Biochemist: A leucine in one of the target's loops sits amid binder side chains from strand, loop and helix. The target is large ribosomal subunit protein uL11 from Candidatus Parvarchaeota, and its partner is a 94-residue minibinder.

Target: MKVKVKLIIEGGKATPAPPLGPKITQLGLKSPEVVKKINDATKDYEGLKVPVEIEVDKQTKEYSVKVYSPPTSQLLIKAAKLEKGFGDRKESASISFDMVKEIAKQKLPNSLAKTEQGVINEILGSCVSMGLKVDGKDPREFIKKQG

Starting design: SFTYELSIRAYELKGERWLEIRLVIRLSGRRFVYVKRGTVDRSIEEIVDYLVRELDMLVMMIYFEVGLEIPDLDEELVEEFRRRARERLEAVLR

Folding the sequences together gives this model.
């Protein structure tokens, strides 16, 4: 019988403290071991809320950890050093195009586009939706054709 | 439980065909809007699989945000989401 547990953790900073540790122990797993696996798998997401799913076969005690890529908006907000929430929108928020490229590399495995340039265009589209500038300019100025 | 609305449209930008995918999720009297824009270079089934993965992730984030226990998505809900997504993609990618 397989049981799933879905959690939000801070990337690279999961701890065996509640609520995570007790949930792992209820699954019949060793909390420190699973926490280490989560942190290893999420170390590149420091400072972000990361969705994680643990699936356990209760009979064999075999388990897997699935890590979801955080929403593009969360990545952009952190890259722009914005404070949380849309209720405190700041004018002229901007990120660098280099940061757009870094986010595109992170999102490439989990994106609509198959190419780095296509994912860059996707990220630029998200910037437009959020009212976020790129190098102080309209993000659409950076869109390029693929291929 | 949550409700959702899914809309997909196609448009032209800088000589390329683009999709705009909008997913509005309502939970506990709050409305969450997810918009994804990108070029079309995947099959319909690949895009559907991507959207199911995004739905799962977004539901996790939204339930966490409102302070509720994160649910497993019902298989029937996921299959209906796939059907609606496929239908909308077929309508705009023909």
């Amino acid at each position: 019988m397989k049981v799933k547990v879905k959690l939000i953790i801070e990337g690279g900073k999961a701890t065996p403290a509640p609520p995570l540790g007790p949930k792992i122990t209820q699954l019949g797993l060793k909390s420190p071991e699973v926490v280490k696996k989560i942190n290893d798998a999420t170390k590149d997401y420091e400072g972000l809320k990361v969705p994680v799913e643990i699936e356990v076969d209760k009979q064999t005690k075999e388990y897997s950890v699935k890590v979801y890529s955080p929403p593009t908006s969360q990545l952009l907000i952190k890259a722009a050093k914005l404070e949380k929430g849309f209720g405190d929108r700041k004018e002229s928020a901007s990120i660098s195009f280099d940061m757009v490229k870094e986010i595109a590399k992170q999102k490439l495995p989990n994106s609509l586009a198959k190419t780095e340039q296509g994912v860059i265009n996707e990220i630029l589209g998200s910037c437009v939706s959020m009212g976020l500038k790129v190098d102080g300019k309209d993000p659409r100025e950076f869109i390029k054709k693929q291929g | 439980s949550f409700t959702y609305e899914l809309s997909i449209r196609a448009y032209e930008l800088k000589g390329e065909r683009w999709l705009e995918i909008r997913l509005v999720i309502r939970l506990s009297g709050r409305r969450f809007v997810y918009v994804k824009r990108g070029t079309v270079d995947r099959s319909i089934e690949e895009i559907v699989d991507y959207l199911v993965r995004e739905l799962d992730m977004l539901v996790m984030m939204i339930y966490f945000e409102v302070g509720l226990e994160i649910p497993d998505l019902d298989e029937e809900l996921v299959e209906e989401f796939r059907r609606r997504a496929r239908e909308r993609l077929e309508a705009v990618l023909r």

Structural biologist: That is target Leu112. The binder's first helix runs from there past target Tyr68, Pro51 and Ile8. All structures and binding changes here are computed predictions, unconfirmed by measurement.

Biochemist: The first trial edits that helix with Met60Phe/Met61Phe. Both methionines touch target Pro51, and Met60 also meets target Lys6, Val52 and Tyr68. I need a binder at least as good as the start. Does this clear that bar?

Structural biologist: No, it is predicted to fall short. Both rings reach target Ile8, while binder Ile70 loses target Leu7 and Ile8. The rigid rings may crowd out existing packing.

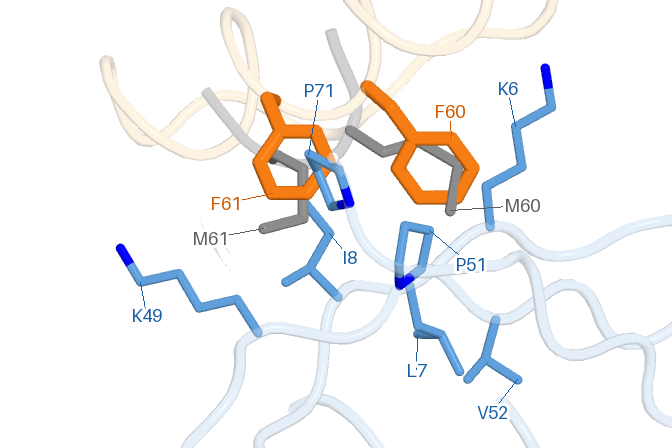
Met60Phe/Met61Phe near target Ile8 and Pro51, with old side chains gray, new ones orange and target residues blue. Throughout, dashed lines are the polar contacts of just the one model drawn; the discussion ignores those that don't recur across predictions.

Biochemist: Binder Arg37 hydrogen-bonds to target Ser129, and Met61 rests on target Pro51. Is Arg37Glu/Met61Arg expected to enhance or reduce affinity?

Structural biologist: It is expected to reduce it. Glu37 keeps the bond, and Arg61 adds bonds to target Gln74 and the Lys49 backbone, but binder Phe64 loses that lysine. Charge may suit this largely nonpolar patch poorly.

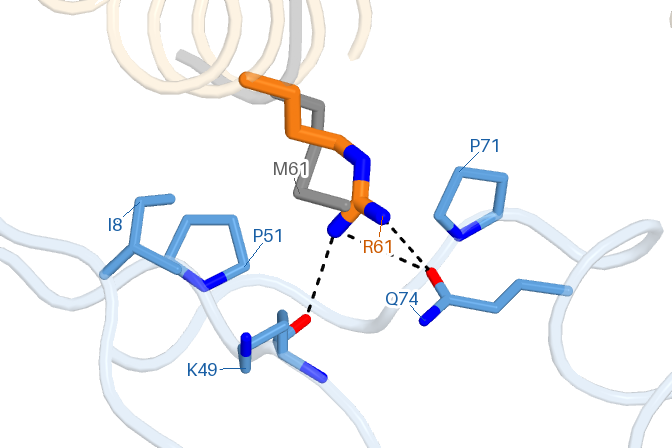
Met61Arg near target Lys49, Pro51 and Gln74.

Biochemist: Binder Lys14 touches target Ile143 and bonds to the target's Arg140 backbone, while Glu46 forms a salt bridge with target Lys114. Does Lys14Met/Glu46Met weaken binding?

Structural biologist: No, predicted binding looks unaffected. Both polar links go, while Met14 lies against target Ile143 and Lys144, perhaps compensating. Neither edit is kept.

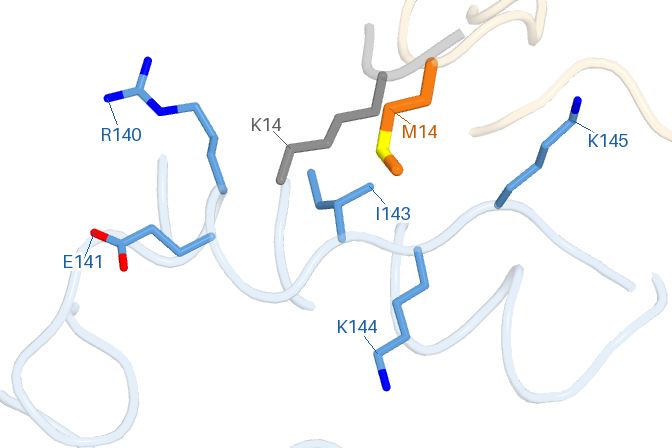
Lys14Met near target Arg140, Ile143 and Lys144.

Biochemist: Binder Val35 grazes target Ser129, and Phe64 contacts target Ile8 and Lys49. Is Val35Lys/Phe64Tyr an upgrade?

Structural biologist: No, it's a predicted sideways move, and isn't adopted. Tyr64 preserves the ring's contacts, and Lys35 finds no steady partner. Hydrogen bonds to target Asn110, Ser129 and Arg140 disappear, apparently at little cost.

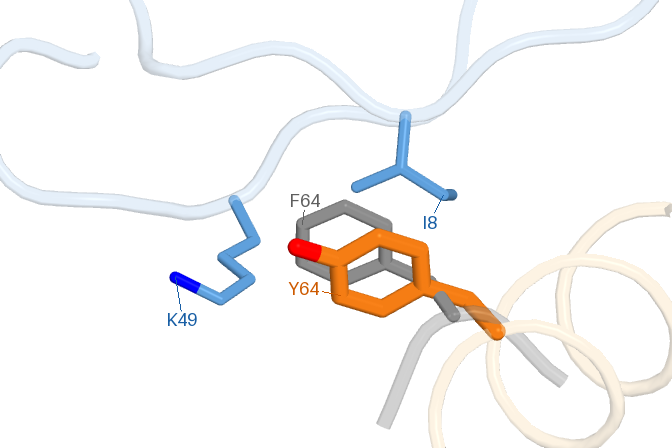
Phe64Tyr beside target Ile8 and Lys49.

Biochemist: Gly15Tyr/Met61Glu replaces a loop glycine that brushes target Lys145, and the methionine on target Pro51. Does it at least match the working design, still our starting sequence?

Structural biologist: No, it falls far short in the prediction. Tyr15 still only brushes the lysine. Glu61 trades target Pro51 for Ile8, which binder Ile70 loses. Stripping water from a carboxylate to place it against hydrocarbon is probably costly.

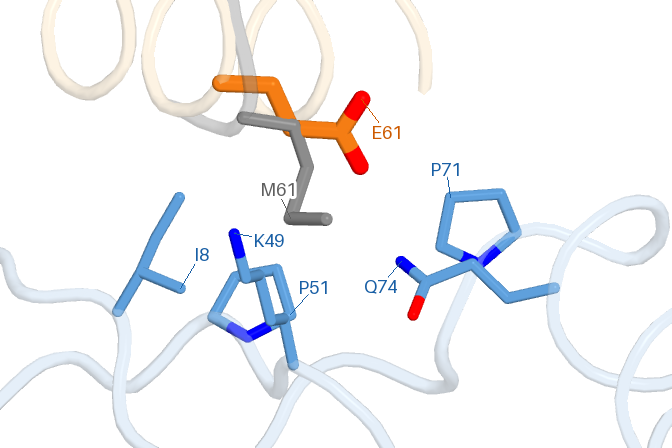
Met61Glu near target Ile8 and Pro51.

Biochemist: Tyr34Lys/Phe64His changes a strand tyrosine with no stable target contact, and the ring on target Ile8 and Lys49. Should it enhance or reduce affinity?

Structural biologist: A reduction is expected. Lys34 only skims target Pro71 and Thr72, His64 retains just target Ile8, and binder Asp56 stops packing against target Tyr68. Either edit could be responsible.

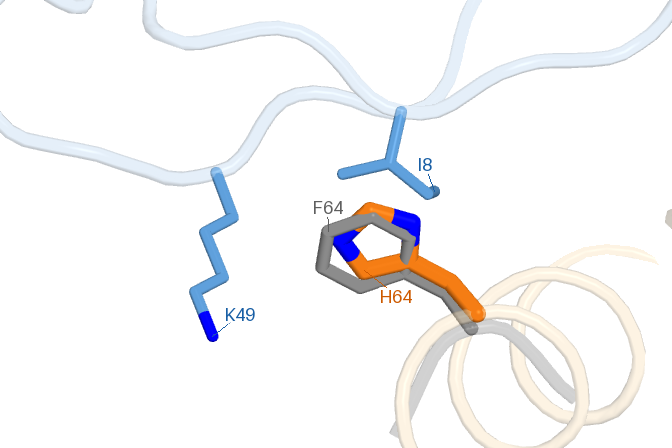
Phe64His beside target Ile8 and Lys49.

Biochemist: Binder Leu13 grazes target Ile143, while Glu16 meets target Lys145 and bonds to the target's Gln146 backbone. Does Leu13Arg/Glu16Asp weaken binding?

Structural biologist: No, computed binding is about the same. Asp16 keeps those contacts and Arg13 settles against the isoleucine, possibly offsetting binder Lys14's lost bond to target Arg140. The working design stays.

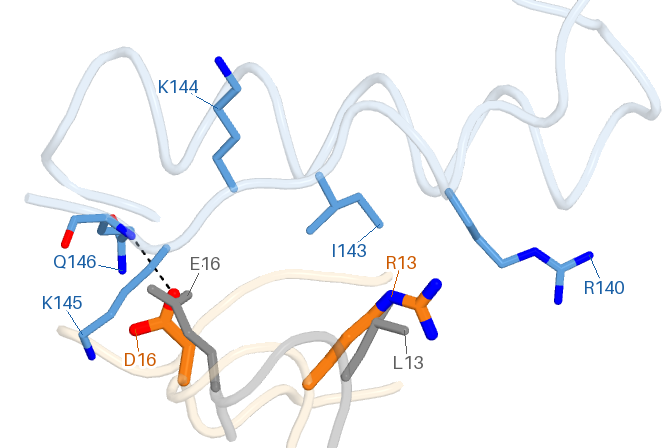
Leu13Arg/Glu16Asp near target Ile143, Lys145 and Gln146.

Biochemist: Binder Arg42 bonds to the target backbone from Ser111 to Ala113, and Glu46 pairs with target Lys114. Binder Asp56 and Met60 both engage target Lys6 and Tyr68. Is Arg42Met/Glu46Arg/Asp56Ser/Met60Trp an upgrade?

Structural biologist: No, it's a large predicted downgrade. No reliable bound arrangement emerges, so new contacts can't be read. Removing salt bridges and backbone bonds while adding bulk could all contribute.

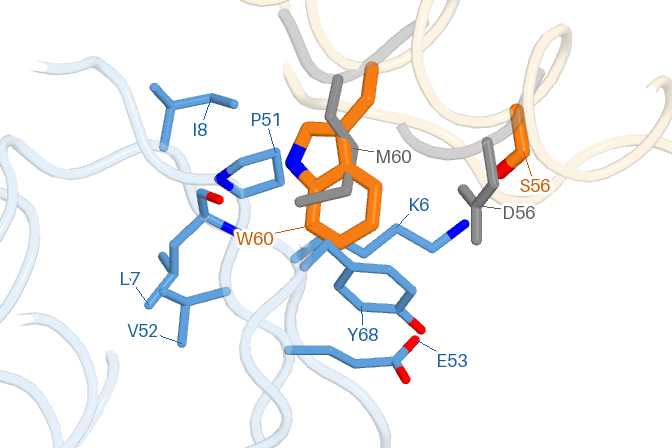
Asp56Ser/Met60Trp with target Lys6, Pro51 and Tyr68.

Biochemist: Met61Glu/Glu65Asp changes the methionine on target Pro51 and a glutamate just reaching target Lys49. Is it at least as good as the working design?

Structural biologist: No, it is predicted to fall far short. Glu61 again shifts to target Ile8, and Asp65 has no steady partner. Both trials containing Met61Glu fare very badly, which implicates that edit without isolating it.

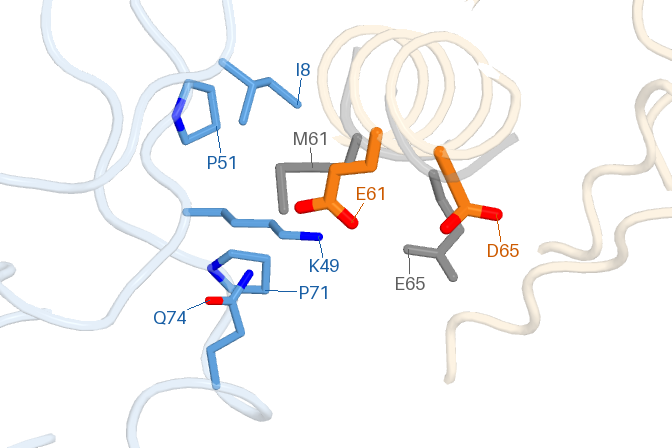
Met61Glu/Glu65Asp near target Ile8, Lys49 and Pro51.

Biochemist: Binder Arg53 hydrogen-bonds to target Asn110, and Phe64 lies on target Ile8 and Lys49. Is Arg53Tyr/Phe64His expected to enhance or reduce affinity?

Structural biologist: It is expected to enhance it, and becomes the working design. Tyr53 nestles against target Tyr68 and Asn110 and bonds to the target's Ser69 backbone, while His64 touches only target Ile8. Since Phe64His also appears in a losing pair, the likelier contributor is tyrosine, which offers both a packing surface and a hydroxyl.

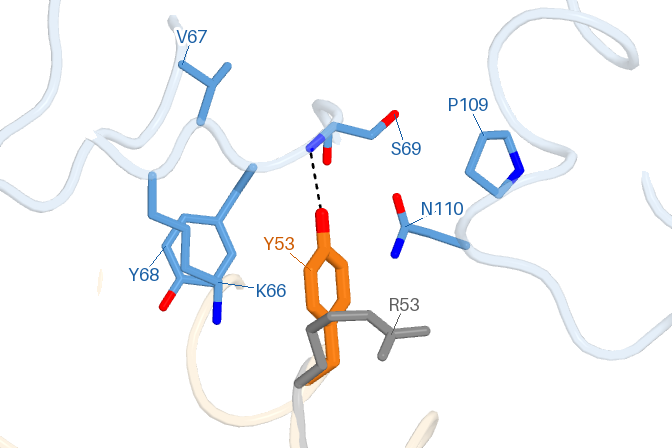
Arg53Tyr near target Tyr68, Ser69 and Asn110.

Biochemist: Binder Glu46 and Asp72 now pair with target Lys114 and Lys6, respectively. Binder Tyr50 covers target Asn110 through Leu112, and Met57 touches target Tyr68 and Pro71. Does Glu46Pro/Tyr50Arg/Met57Leu/Asp72Leu weaken binding?

Structural biologist: Yes, it is predicted to. Leu57 adds target Pro51 and Leu72 lies along target Lys4 and Lys6, but both salt bridges go. Arg50 bonds to the target's Pro109 backbone and leaves target Ser111 and Leu112. Lost aromatic cover, or proline in the helix, may be the cost.

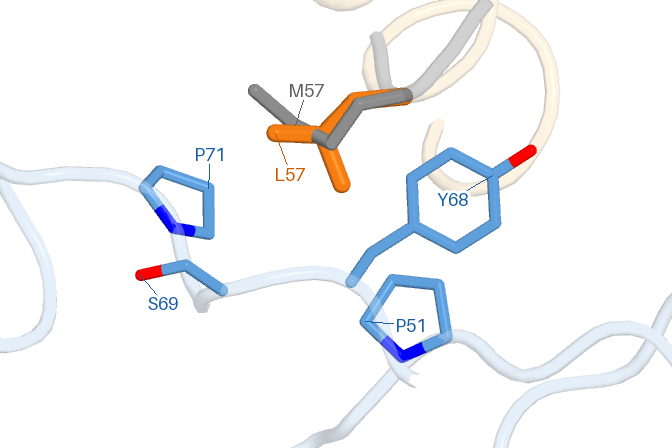
Met57Leu near target Pro51, Tyr68 and Pro71.

Biochemist: Binder Lys14 and Glu16 hold the target's tail, Arg42 grips the target's Leu112 loop, and Glu69 pairs with target Lys23. Is Lys14Glu/Glu16Lys/Arg42Lys/Glu69Gln an upgrade?

Structural biologist: No, it's a modelled downgrade. Only Lys42 stays in steady contact, keeping a backbone bond to target Ser111 but not Ala113. Lysine probably can't reproduce arginine's spread of hydrogen-bond donors, though the other losses may matter as much.

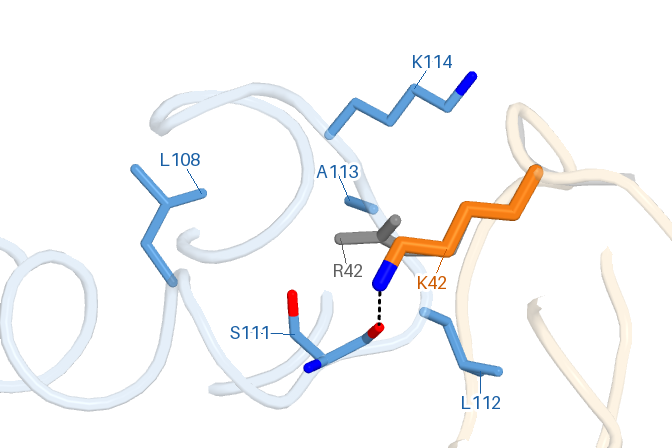
Arg42Lys near target Ser111, Leu112 and Ala113.

Biochemist: Binder Lys36 now only skims target Thr72, Leu112 and Glu122, while Met57 rests on target Tyr68 and Pro71. Does Lys36Ile/Met57Val clear the bar set by the working design?

Structural biologist: Yes, it is predicted to surpass it, and both edits are kept. Ile36 packs against target Leu112 and Glu122, Val57 retains methionine's partners, and binder Glu54 gains a salt bridge with target Lys107. Isoleucine plausibly suits both its strand and the target leucine, while valine may let the helix settle closer.

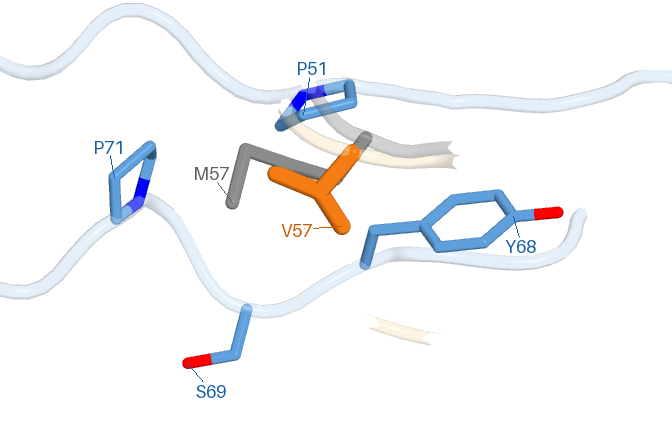
Met57Val near target Tyr68 and Pro71.

Biochemist: Binder Gly15 and Val66 have no steady target partners. Binder Glu16 holds target Lys145 and Gln146, and Asp72 pairs with target Lys6 but sits near target Glu53. Should Gly15Ile/Glu16Gly/Val66Leu/Asp72Val enhance or reduce affinity?

Structural biologist: Enhancement is expected, and all are carried forward. Ile15 lies along target Ile143 through Lys145, although binder Lys14 lets go. Val72 meets target Lys4 and Lys6, while Gly16 and Leu66 make no lasting contact. Target Leu112 gains packing from binder Leu19 and a backbone bond with binder Asp41. New packing and less repulsion between acids may both help.

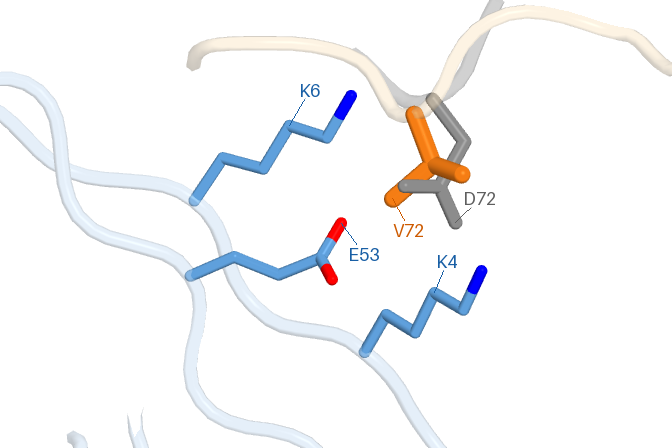
Asp72Val near target Lys4, Lys6 and Glu53.

Biochemist: Binder Tyr34 grazes target Thr72, and Arg37 meets target Gly125 and Ser129. Binder Val57 touches target Tyr68 and Pro71, and Ile70 spans target Lys6 through Ile8. Does Tyr34Trp/Arg37Leu/Val57Tyr/Ile70Val weaken binding?

Structural biologist: Yes, greatly, according to the prediction. Trp34 finds no partner, Leu37 loses the bond to target Ser129, Val70 loses target Ile8, and binder Ile15 partly releases the target's tail. Tyr57 adds target Pro51 and Ser69, but its bulk may displace the helix.

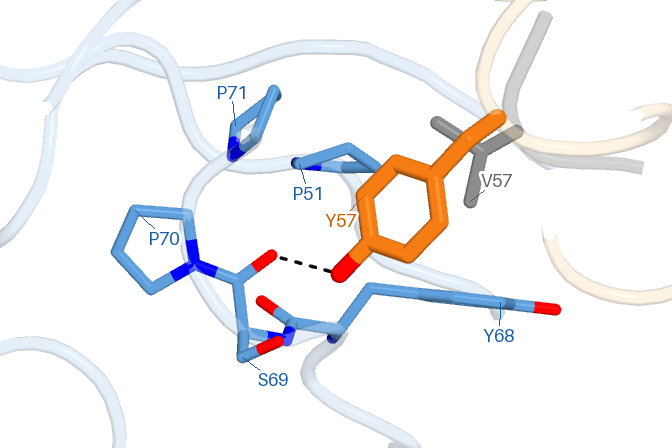
Val57Tyr near target Pro51, Tyr68, Ser69 and Pro71.

Biochemist: Which design comes out best?

Structural biologist: The one carrying Gly15Ile/Glu16Gly/Lys36Ile/Arg53Tyr/Met57Val/Phe64His/Val66Leu/Asp72Val. It is predicted to bind far better than the start, with a confidently modelled interface.

Final design: SFTYELSIRAYELKIGRWLEIRLVIRLSGRRFVYVIRGTVDRSIEEIVDYLVYELDVLVMMIYHELGLEIPVLDEELVEEFRRRARERLEAVLR

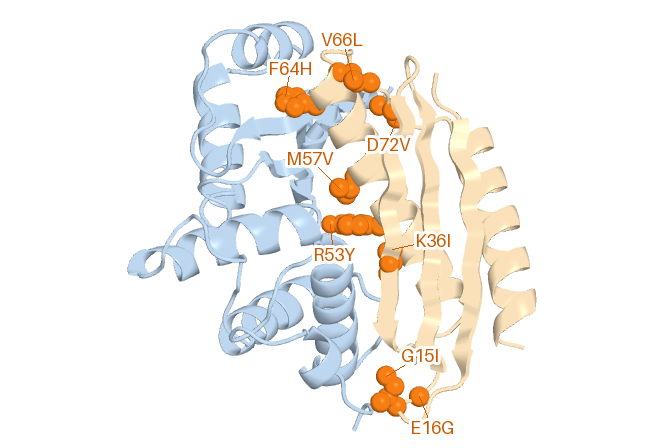
The final complex, with the target pale blue, the binder pale orange and side chains that differ from the start as orange spheres.

Biochemist: So what does this target want from a binder?

Structural biologist: The edits come in groups, so individual preferences are inferences. Around target Leu112, the predictions favor packing from binder Leu19, Ile36 and Tyr50, with binder Asp41 and Arg42 bonding to the loop's backbone. At target Tyr68, they favor the binder's aromatic Tyr53 and compact Val57, with its Asp56 retained opposite target Lys6.

Across target Lys4 to Ile8, Pro51 and Pro71, they favor nonpolar binder residues: flexible Met60 and Met61, and branched Ile70 and Val72. Binder Ile15 supplies similar packing at the target's tail. They argue against charge at binder position 61, especially glutamate, against large rings at 57, 60 and 61, and against giving up binder Arg42 or Tyr50.